# Antibody Fv design against endoribonuclease YbeY

The target was endoribonuclease YbeY from an Actinomycetes bacterium.

Target sequence: MTVELVNRSGALIPENEIVSLIDFGIGYMELNPECEISMSFVDVQEMEELHIKWMQEDGPTDVLSFPMDMPEKKGDVVTLGDIVISPAVAAKQALDAGHSTEHEMYILVTHGLLHILGYDHADKDEEKIMFALQEKIVEEWKNK

Starting Fv, numbered sequentially along each chain: VH: EVQLVQSGAEVKKPGASVKVSCKASGYFFTLNLIYWVRQAPGQGLEWIGEIFPIIDYKNFNEKFKSRATLTVDTSTSTAYLELSSLRSEDTAVYYCARAGKQFYWGQGTLVTVSS VL: DIQMTQSPSSLSASVGDRVTITCKASQNINSYLAWFQQKPGKAPKGLIYSASSLESGVPSRFSGSGSGTDFTLTISSLQPEDFATYYCQQLYDSPKTFGQGTKVEIK

In silico complex, binder last:
Amino acid sequence: MTVELVNRSGALIPENEIVSLIDFGIGYMELNPECEISMSFVDVQEMEELHIKWMQEDGPTDVLSFPMDMPEKKGDVVTLGDIVISPAVAAKQALDAGHSTEHEMYILVTHGLLHILGYDHADKDEEKIMFALQEKIVEEWKNK
Amino acid sequence: EVQLVQSGAEVKKPGASVKVSCKASGYFFTLNLIYWVRQAPGQGLEWIGEIFPIIDYKNFNEKFKSRATLTVDTSTSTAYLELSSLRSEDTAVYYCARAGKQFYWGQGTLVTVSS
Amino acid sequence: DIQMTQSPSSLSASVGDRVTITCKASQNINSYLAWFQQKPGKAPKGLIYSASSLESGVPSRFSGSGSGTDFTLTISSLQPEDFATYYCQQLYDSPKTFGQGTKVEIK
């Protein structure tokens, strides 16, 4: 019960796999398994509204992350934050990247998790590290 | 409370190697970038390299790349710098640091290379 | 490598003075710059991250500004405990180079 998932997108999403991936990612990052995260899957219109409201940017985007609490030490139980994903934008990106929509959603879910954990770019190489880490988490989750 | 506790001072002869440890506590060791930095007596700070513990991500100052090895032991939350083929100009205080929005520094490890 | 040049190399000032230290990067580093304070025999202490953001627990008399290539650390009212050497560091690209330092001496 660490992941609350709400699908308002109207698309079919792999809910069980997404919950499993987030649980795996929480463990991979050595967080307390009782840490809480909220996930919302939204349609393009809702994503555009959120993107403008919170980022002041036009158009839909693939994922938005809203950090809440940051654990300070190993074992802390906190509410990490909210992740919002557009399956429709993910499908377009999957075509461009040459992989399945499901794979793209796994990448975006993991990307949202890492952003909530505060990969905050004090060092510019943290962006490259974040991308390498999300790929490794998804790969290891698939091979478990 | 975040702490980085380094191994004690070392005296080495030219041509030897030294391995400095940096034990971290009070934060997520695997999720944070670690710098290694040195300071020769009376001199400024010199960045040696960086390591990100949970993945095999390392970068080095080219000056040290052929002689420096960065490793971690995630089970003990310890980072290591090994510097080989020591010369007298390698005499310095060696620091580990956790980079981020809040920098945390180890206390430093004096390495003296006697000529 | 990105070179970081601090000015001045040293300065003397009185308690209460406004002190300004500059750091110039040899290329655009956006806002990937940190400032550190180091007292003799001690490890460096972080002051500023991302060019202008104050680290937790750092007194509000310290501030940072700038982006691109030109950066400034300001101490609005110098205190006796501010006697130290100050370093900038770019965190944009490896090697993550430091400036040569600015020694602040209290008159």

All structures and binding effects described here were computed and would need testing in the laboratory.

## The heavy-chain CDR-H1 and CDR-H2 loops

The heavy-chain mutant N32H/Y57F was predicted to improve binding and became the template for further changes. Position 32 made no steady target contact as either Asn or His. Tyr57 had packed against target Asp125 and Ile129 and hydrogen-bonded to Asp125. Phe57 gave up that bond but kept the packing, which suggested that the hydroxyl was dispensable. Nearby, contact with target Leu133 passed from heavy-chain Ile54 to Phe52. Since both changes came together, neither could be credited alone.

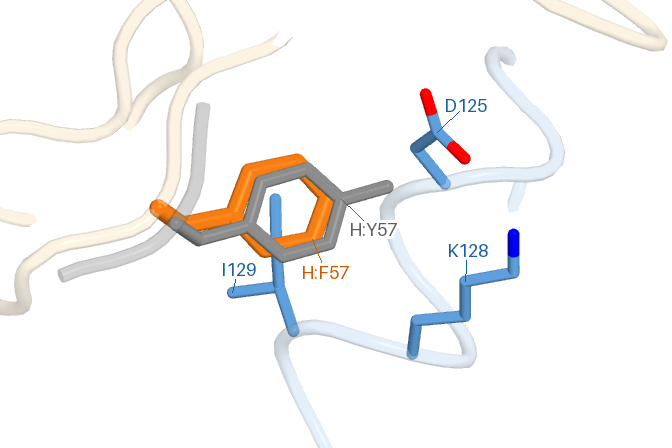
Heavy-chain Y57F beside target Asp125, Lys128 and Ile129, with the old side chain in gray, the new one in orange and target residues in blue. Dashes in these pictures mark polar contacts in a single prediction; the text goes by what most predictions agree on, which may be fewer bonds.

Heavy-chain F28V ranked about level with the template and was not kept. Phe28 had lain against target Leu31 and the loop residues Pro71, Lys73 and Lys74, whereas the shorter Val only grazed Leu31. Losing so much contact at no evident cost implied that the ring contributed little.

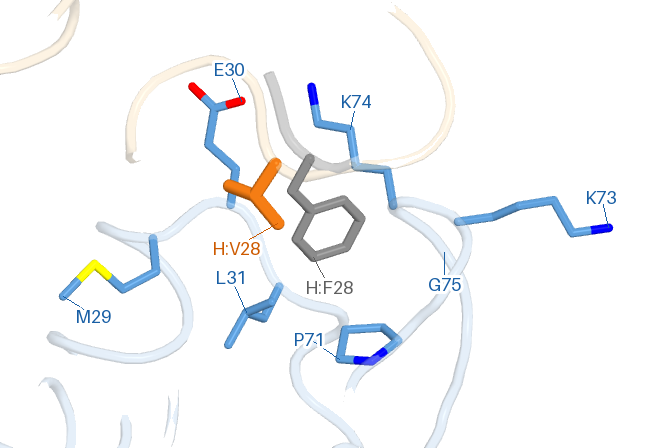
Heavy-chain F28V with target Leu31, Pro71, Lys73, Lys74 and their neighbors.

## The light-chain tyrosines

Light-chain Y92P was predicted to impair binding severely. Tyr92 in CDR-L3 had packed against target Lys124, but the mutant could not be placed on the target with confidence. Proline removes the ring and constrains the backbone, so it may have distorted the loop where adjacent Leu91 formed a backbone hydrogen bond with Lys124.

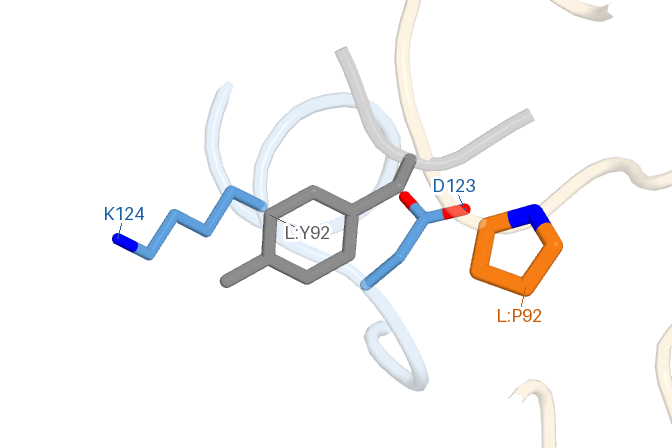
Light-chain Y92P near target Asp123 and Lys124.

Light-chain Y32L also ranked far worse, and the template stood. Tyr32 in CDR-L1 had covered the target stretch from His121 to Lys124. With Leu, no reliable complex emerged. A broad, flat ring with a polar tip probably suited this polar surface better than a branched aliphatic side chain did.

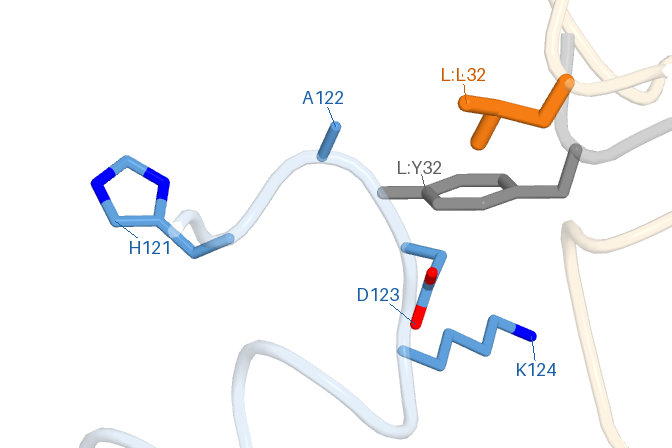
Light-chain Y32L beside target His121, Ala122, Asp123 and Lys124.

## The surface around target Glu30

The heavy-chain pair F28M/T30S ranked better and was carried forward. Flexible Met28 retained the contacts of Phe with target Pro71, Lys73 and Lys74, though not with Leu31. Thr30 had simply rested against target Glu30, while Ser30 hydrogen-bonded to it. Heavy-chain Phe52 meanwhile lost its contact with target Leu133. The new bond from hydroxyl to carboxylate was a plausible source of the gain, but the two changes were never separated.

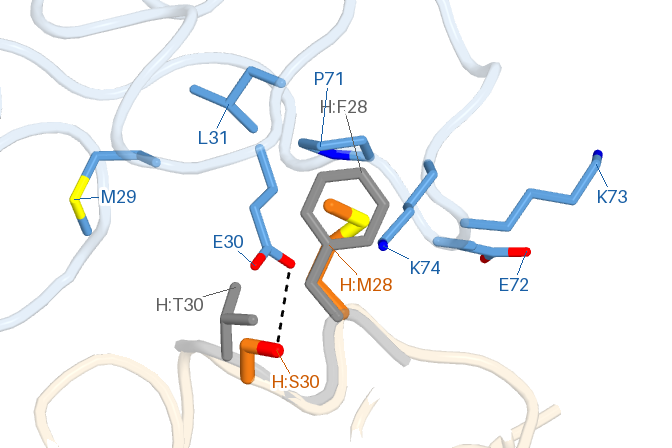
Heavy-chain F28M/T30S with target Met29 to Leu31 and Pro71 to Lys74.

Adding heavy-chain I54K was predicted to improve binding, and this mutant became the template. Ile54 in CDR-H2 had offered only nonpolar contact to target Tyr28, Met29 and Glu30. Lys54 still packed against Tyr28, but also hydrogen-bonded to its backbone and formed a salt bridge with Glu30. Lysine seemed well matched here because its hydrocarbon stem could lie along the target while its charged tip reached polar partners.

Other contacts shifted too. Heavy-chain Met28 traded target Lys73 for Leu31, Phe52 regained target Leu133, and Phe57 reached target Lys128. Light-chain Leu91 lost contact with target Ala122.

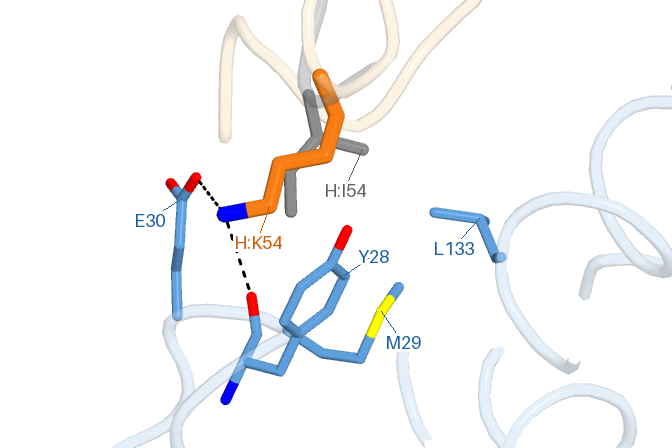
Heavy-chain I54K among target Tyr28, Met29, Glu30 and Leu133.

## The pocket around target Asp123

Heavy-chain Y27L combined with light-chain Y32K ranked worse and was set aside. Tyr27 had only brushed target Glu72, and Leu27 made no lasting contact. Lys32 kept the packing of Tyr on target Ala122 and Asp123, lost that on Lys124, and formed salt bridges with Asp123 and Glu126. Light-chain Tyr92 and Asp93 also gained contacts with this stretch.

The heavy chain, however, lost the Leu33 packing and Tyr35 hydrogen bond to target Asp123, along with the contact between Met28 and target Leu31. The new salt bridges may have come at the expense of the existing fit around Asp123, although a cost from Y27L could not be excluded.

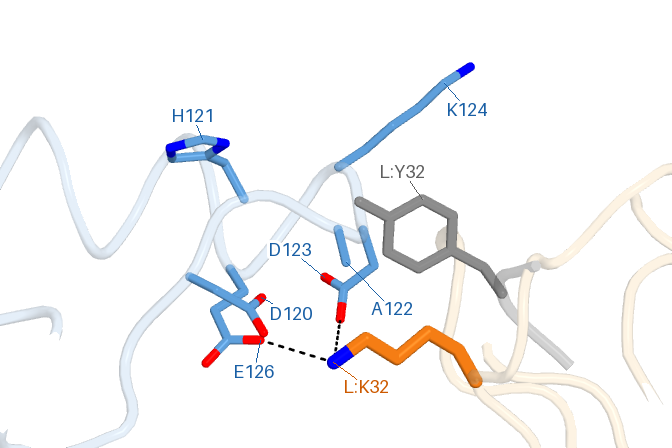
Light-chain Y32K with target Asp120 to Lys124 and Glu126.

A loss of binding strength was predicted for heavy-chain L33N, which was also dropped. Leu33 had packed against both target Asp123 and Ile129, but Asn scarcely reached either, and heavy-chain Ile55 lost contact with target Lys136. Despite the nearby acid, this position appeared to need nonpolar bulk more than a polar amide.

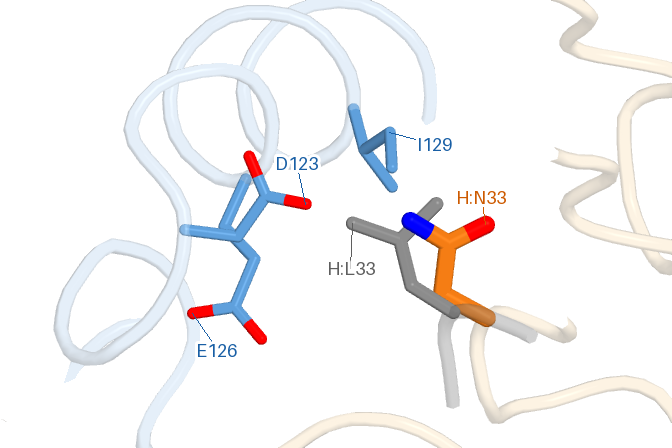
Heavy-chain L33N near target Asp123, Glu126 and Ile129.

Reversing a charge in CDR-H3 with heavy-chain K101D left the ranking essentially unchanged, so the template kept Lys. Both side chains made only glancing contact with target Ala122, and light-chain Leu91 regained its packing on that residue in the mutant. Position 101 was probably too peripheral for its charge to matter.

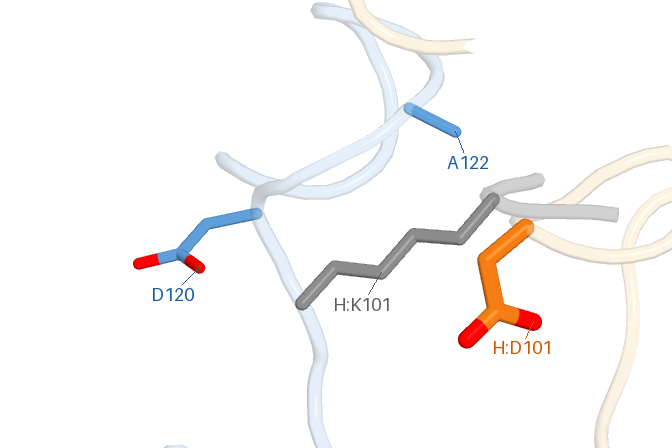
Heavy-chain K101D near target Asp120 and Ala122.

## Side chains along the target helices and adjoining loops

The heavy-chain mutant L31E/F57L ranked far worse than the template. Leu31 had packed against target Met29 while its backbone hydrogen-bonded to target Tyr119, and Phe57 had lain across Asp125, Lys128 and Ile129 on a target helix. The mutant gave no trustworthy binding geometry. Glu may have put a charge against a nonpolar patch, and Leu may have covered too little of the helix, but their effects could not be told apart.

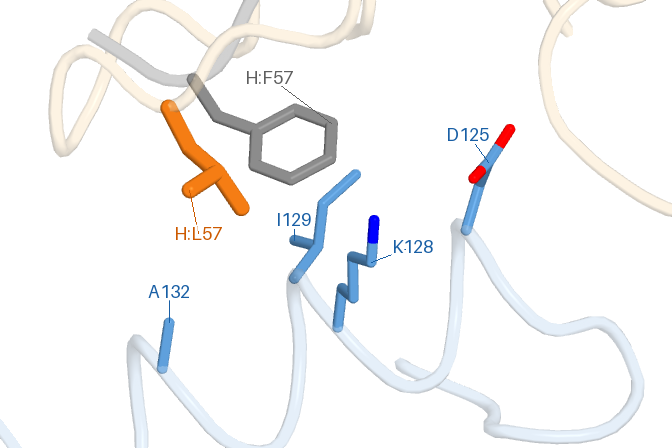
Heavy-chain F57L with target Asp125, Lys128, Ile129 and Ala132.

Light-chain Y92F was predicted to leave binding much as it was, and was not adopted. Phe packed against target Lys124 just as Tyr had, and light-chain Leu91 picked up contact with target Ala122. The hydroxyl thus seemed unnecessary, and the earlier result with proline more likely reflected the missing ring or the altered backbone.

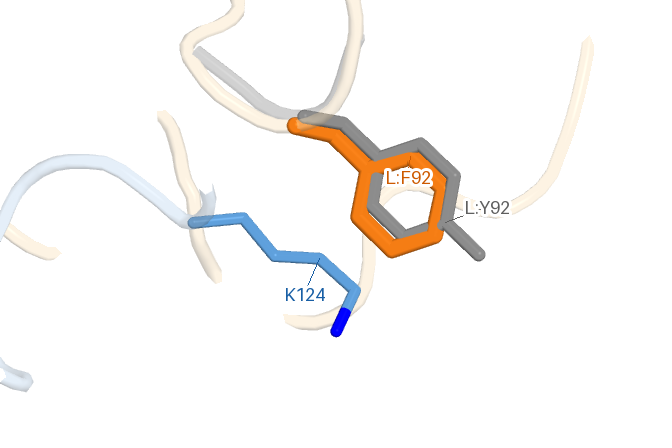
Light-chain Y92F beside target Lys124.

One residue away, light-chain L91I was predicted to impair binding, so Leu stayed. Leu91 had packed against target Asp123 and formed a backbone-to-backbone hydrogen bond with Lys124. Ile lost that bond and made only faint contact with Asp123. Heavy-chain Leu33 and Tyr35 lost their hold on Asp123 as well, and the separation of this acid from the like-charged heavy-chain Glu50 did not compensate. Branching closer to the backbone may have unsettled a pocket built from both chains.

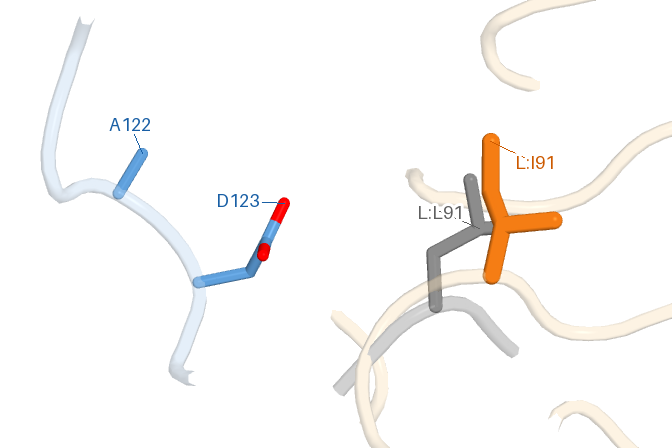
Light-chain L91I next to target Ala122 and Asp123.

Heavy-chain K54R/F57Y ranked worse and was not retained. Arg54 reproduced the interactions of Lys with target Tyr28 and Glu30. Tyr57 packed against target Asp125, Lys128 and Ile129 as Phe had, without recovering its original hydrogen bond. The contacts did not explain the decline, and either change could have caused it.

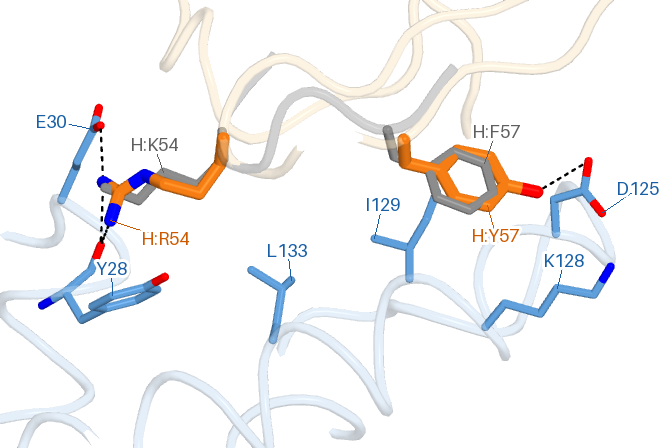
Heavy-chain K54R/F57Y with target Tyr28, Glu30, Asp125, Lys128, Ile129 and Leu133.

Enlarging a CDR-H1 side chain with heavy-chain L31F was predicted to impair binding, leaving the template in place. Phe kept the contact of Leu with target Met29 and its backbone bond to Tyr119, and added packing on Glu30 and Tyr119. However, heavy-chain Ser30 lost its hydrogen bond to target Glu30, Lys54 lost its bond to the target Tyr28 backbone, and Met28 left target Leu31. The larger ring seemed to gain its own contacts by displacing those of its neighbors.

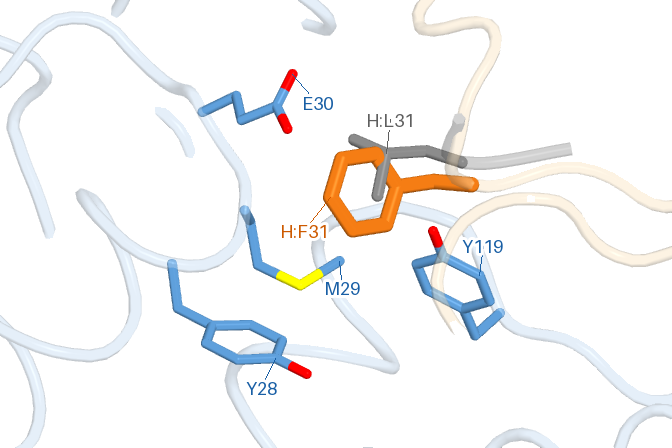
Heavy-chain L31F among target Tyr28, Met29, Glu30 and Tyr119.

## The resulting interface

The best design carried heavy-chain F28M/T30S/N32H/I54K/Y57F with the original light chain. It ranked far better than the starting Fv, and its interface was predicted with confidence.

Final sequence: VH: EVQLVQSGAEVKKPGASVKVSCKASGYMFSLHLIYWVRQAPGQGLEWIGEIFPKIDFKNFNEKFKSRATLTVDTSTSTAYLELSSLRSEDTAVYYCARAGKQFYWGQGTLVTVSS VL: DIQMTQSPSSLSASVGDRVTITCKASQNINSYLAWFQQKPGKAPKGLIYSASSLESGVPSRFSGSGSGTDFTLTISSLQPEDFATYYCQQLYDSPKTFGQGTKVEIK

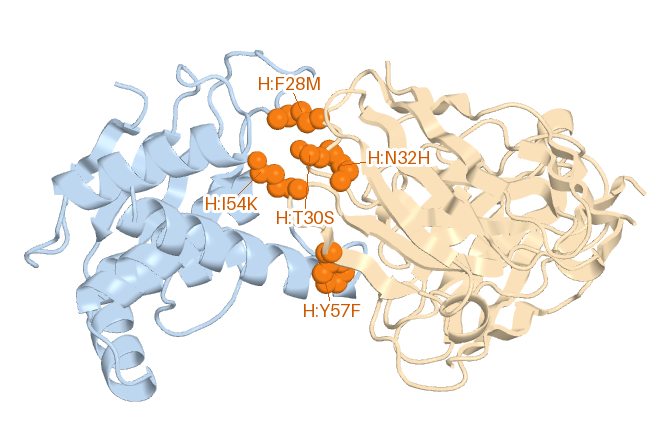
The whole final complex, with the target in pale blue, the binder in pale orange and side chains that differ from the start as orange spheres.

Around target Asp123 to Asp125, the predictions favored a close fit from both chains: Tyr at light-chain 32, Leu at light-chain 91, an aromatic ring at light-chain 92 and Leu at heavy-chain 33. Hydrogen bonds from heavy-chain Tyr35 and Asn59 and salt bridges from light-chain Lys96 engaged the two acids, though these positions were never varied. Heavy-chain Glu50, also untested, remained close to both acids despite its like charge.

Along the target helix bearing Ile129, the modelled interface relied on nonpolar packing by heavy-chain Phe52, Ile55 and Phe57, with only the last of these varied, and always alongside another change. Around target Tyr28 to Glu30, the predictions favored Lys at heavy-chain 54 and a medium-sized nonpolar Leu at 31, with Ser30 supplying a hydrogen bond. Heavy-chain positions 28 and 101 tolerated the substitutions tried.

The predictions argued against proline at light-chain 92, removing the ring at light-chain 32, β-branching at light-chain 91, a small polar residue at heavy-chain 33 and extra bulk at heavy-chain 31. They favored new contacts that left the existing hydrogen bonds around target Glu30 and Asp123 intact.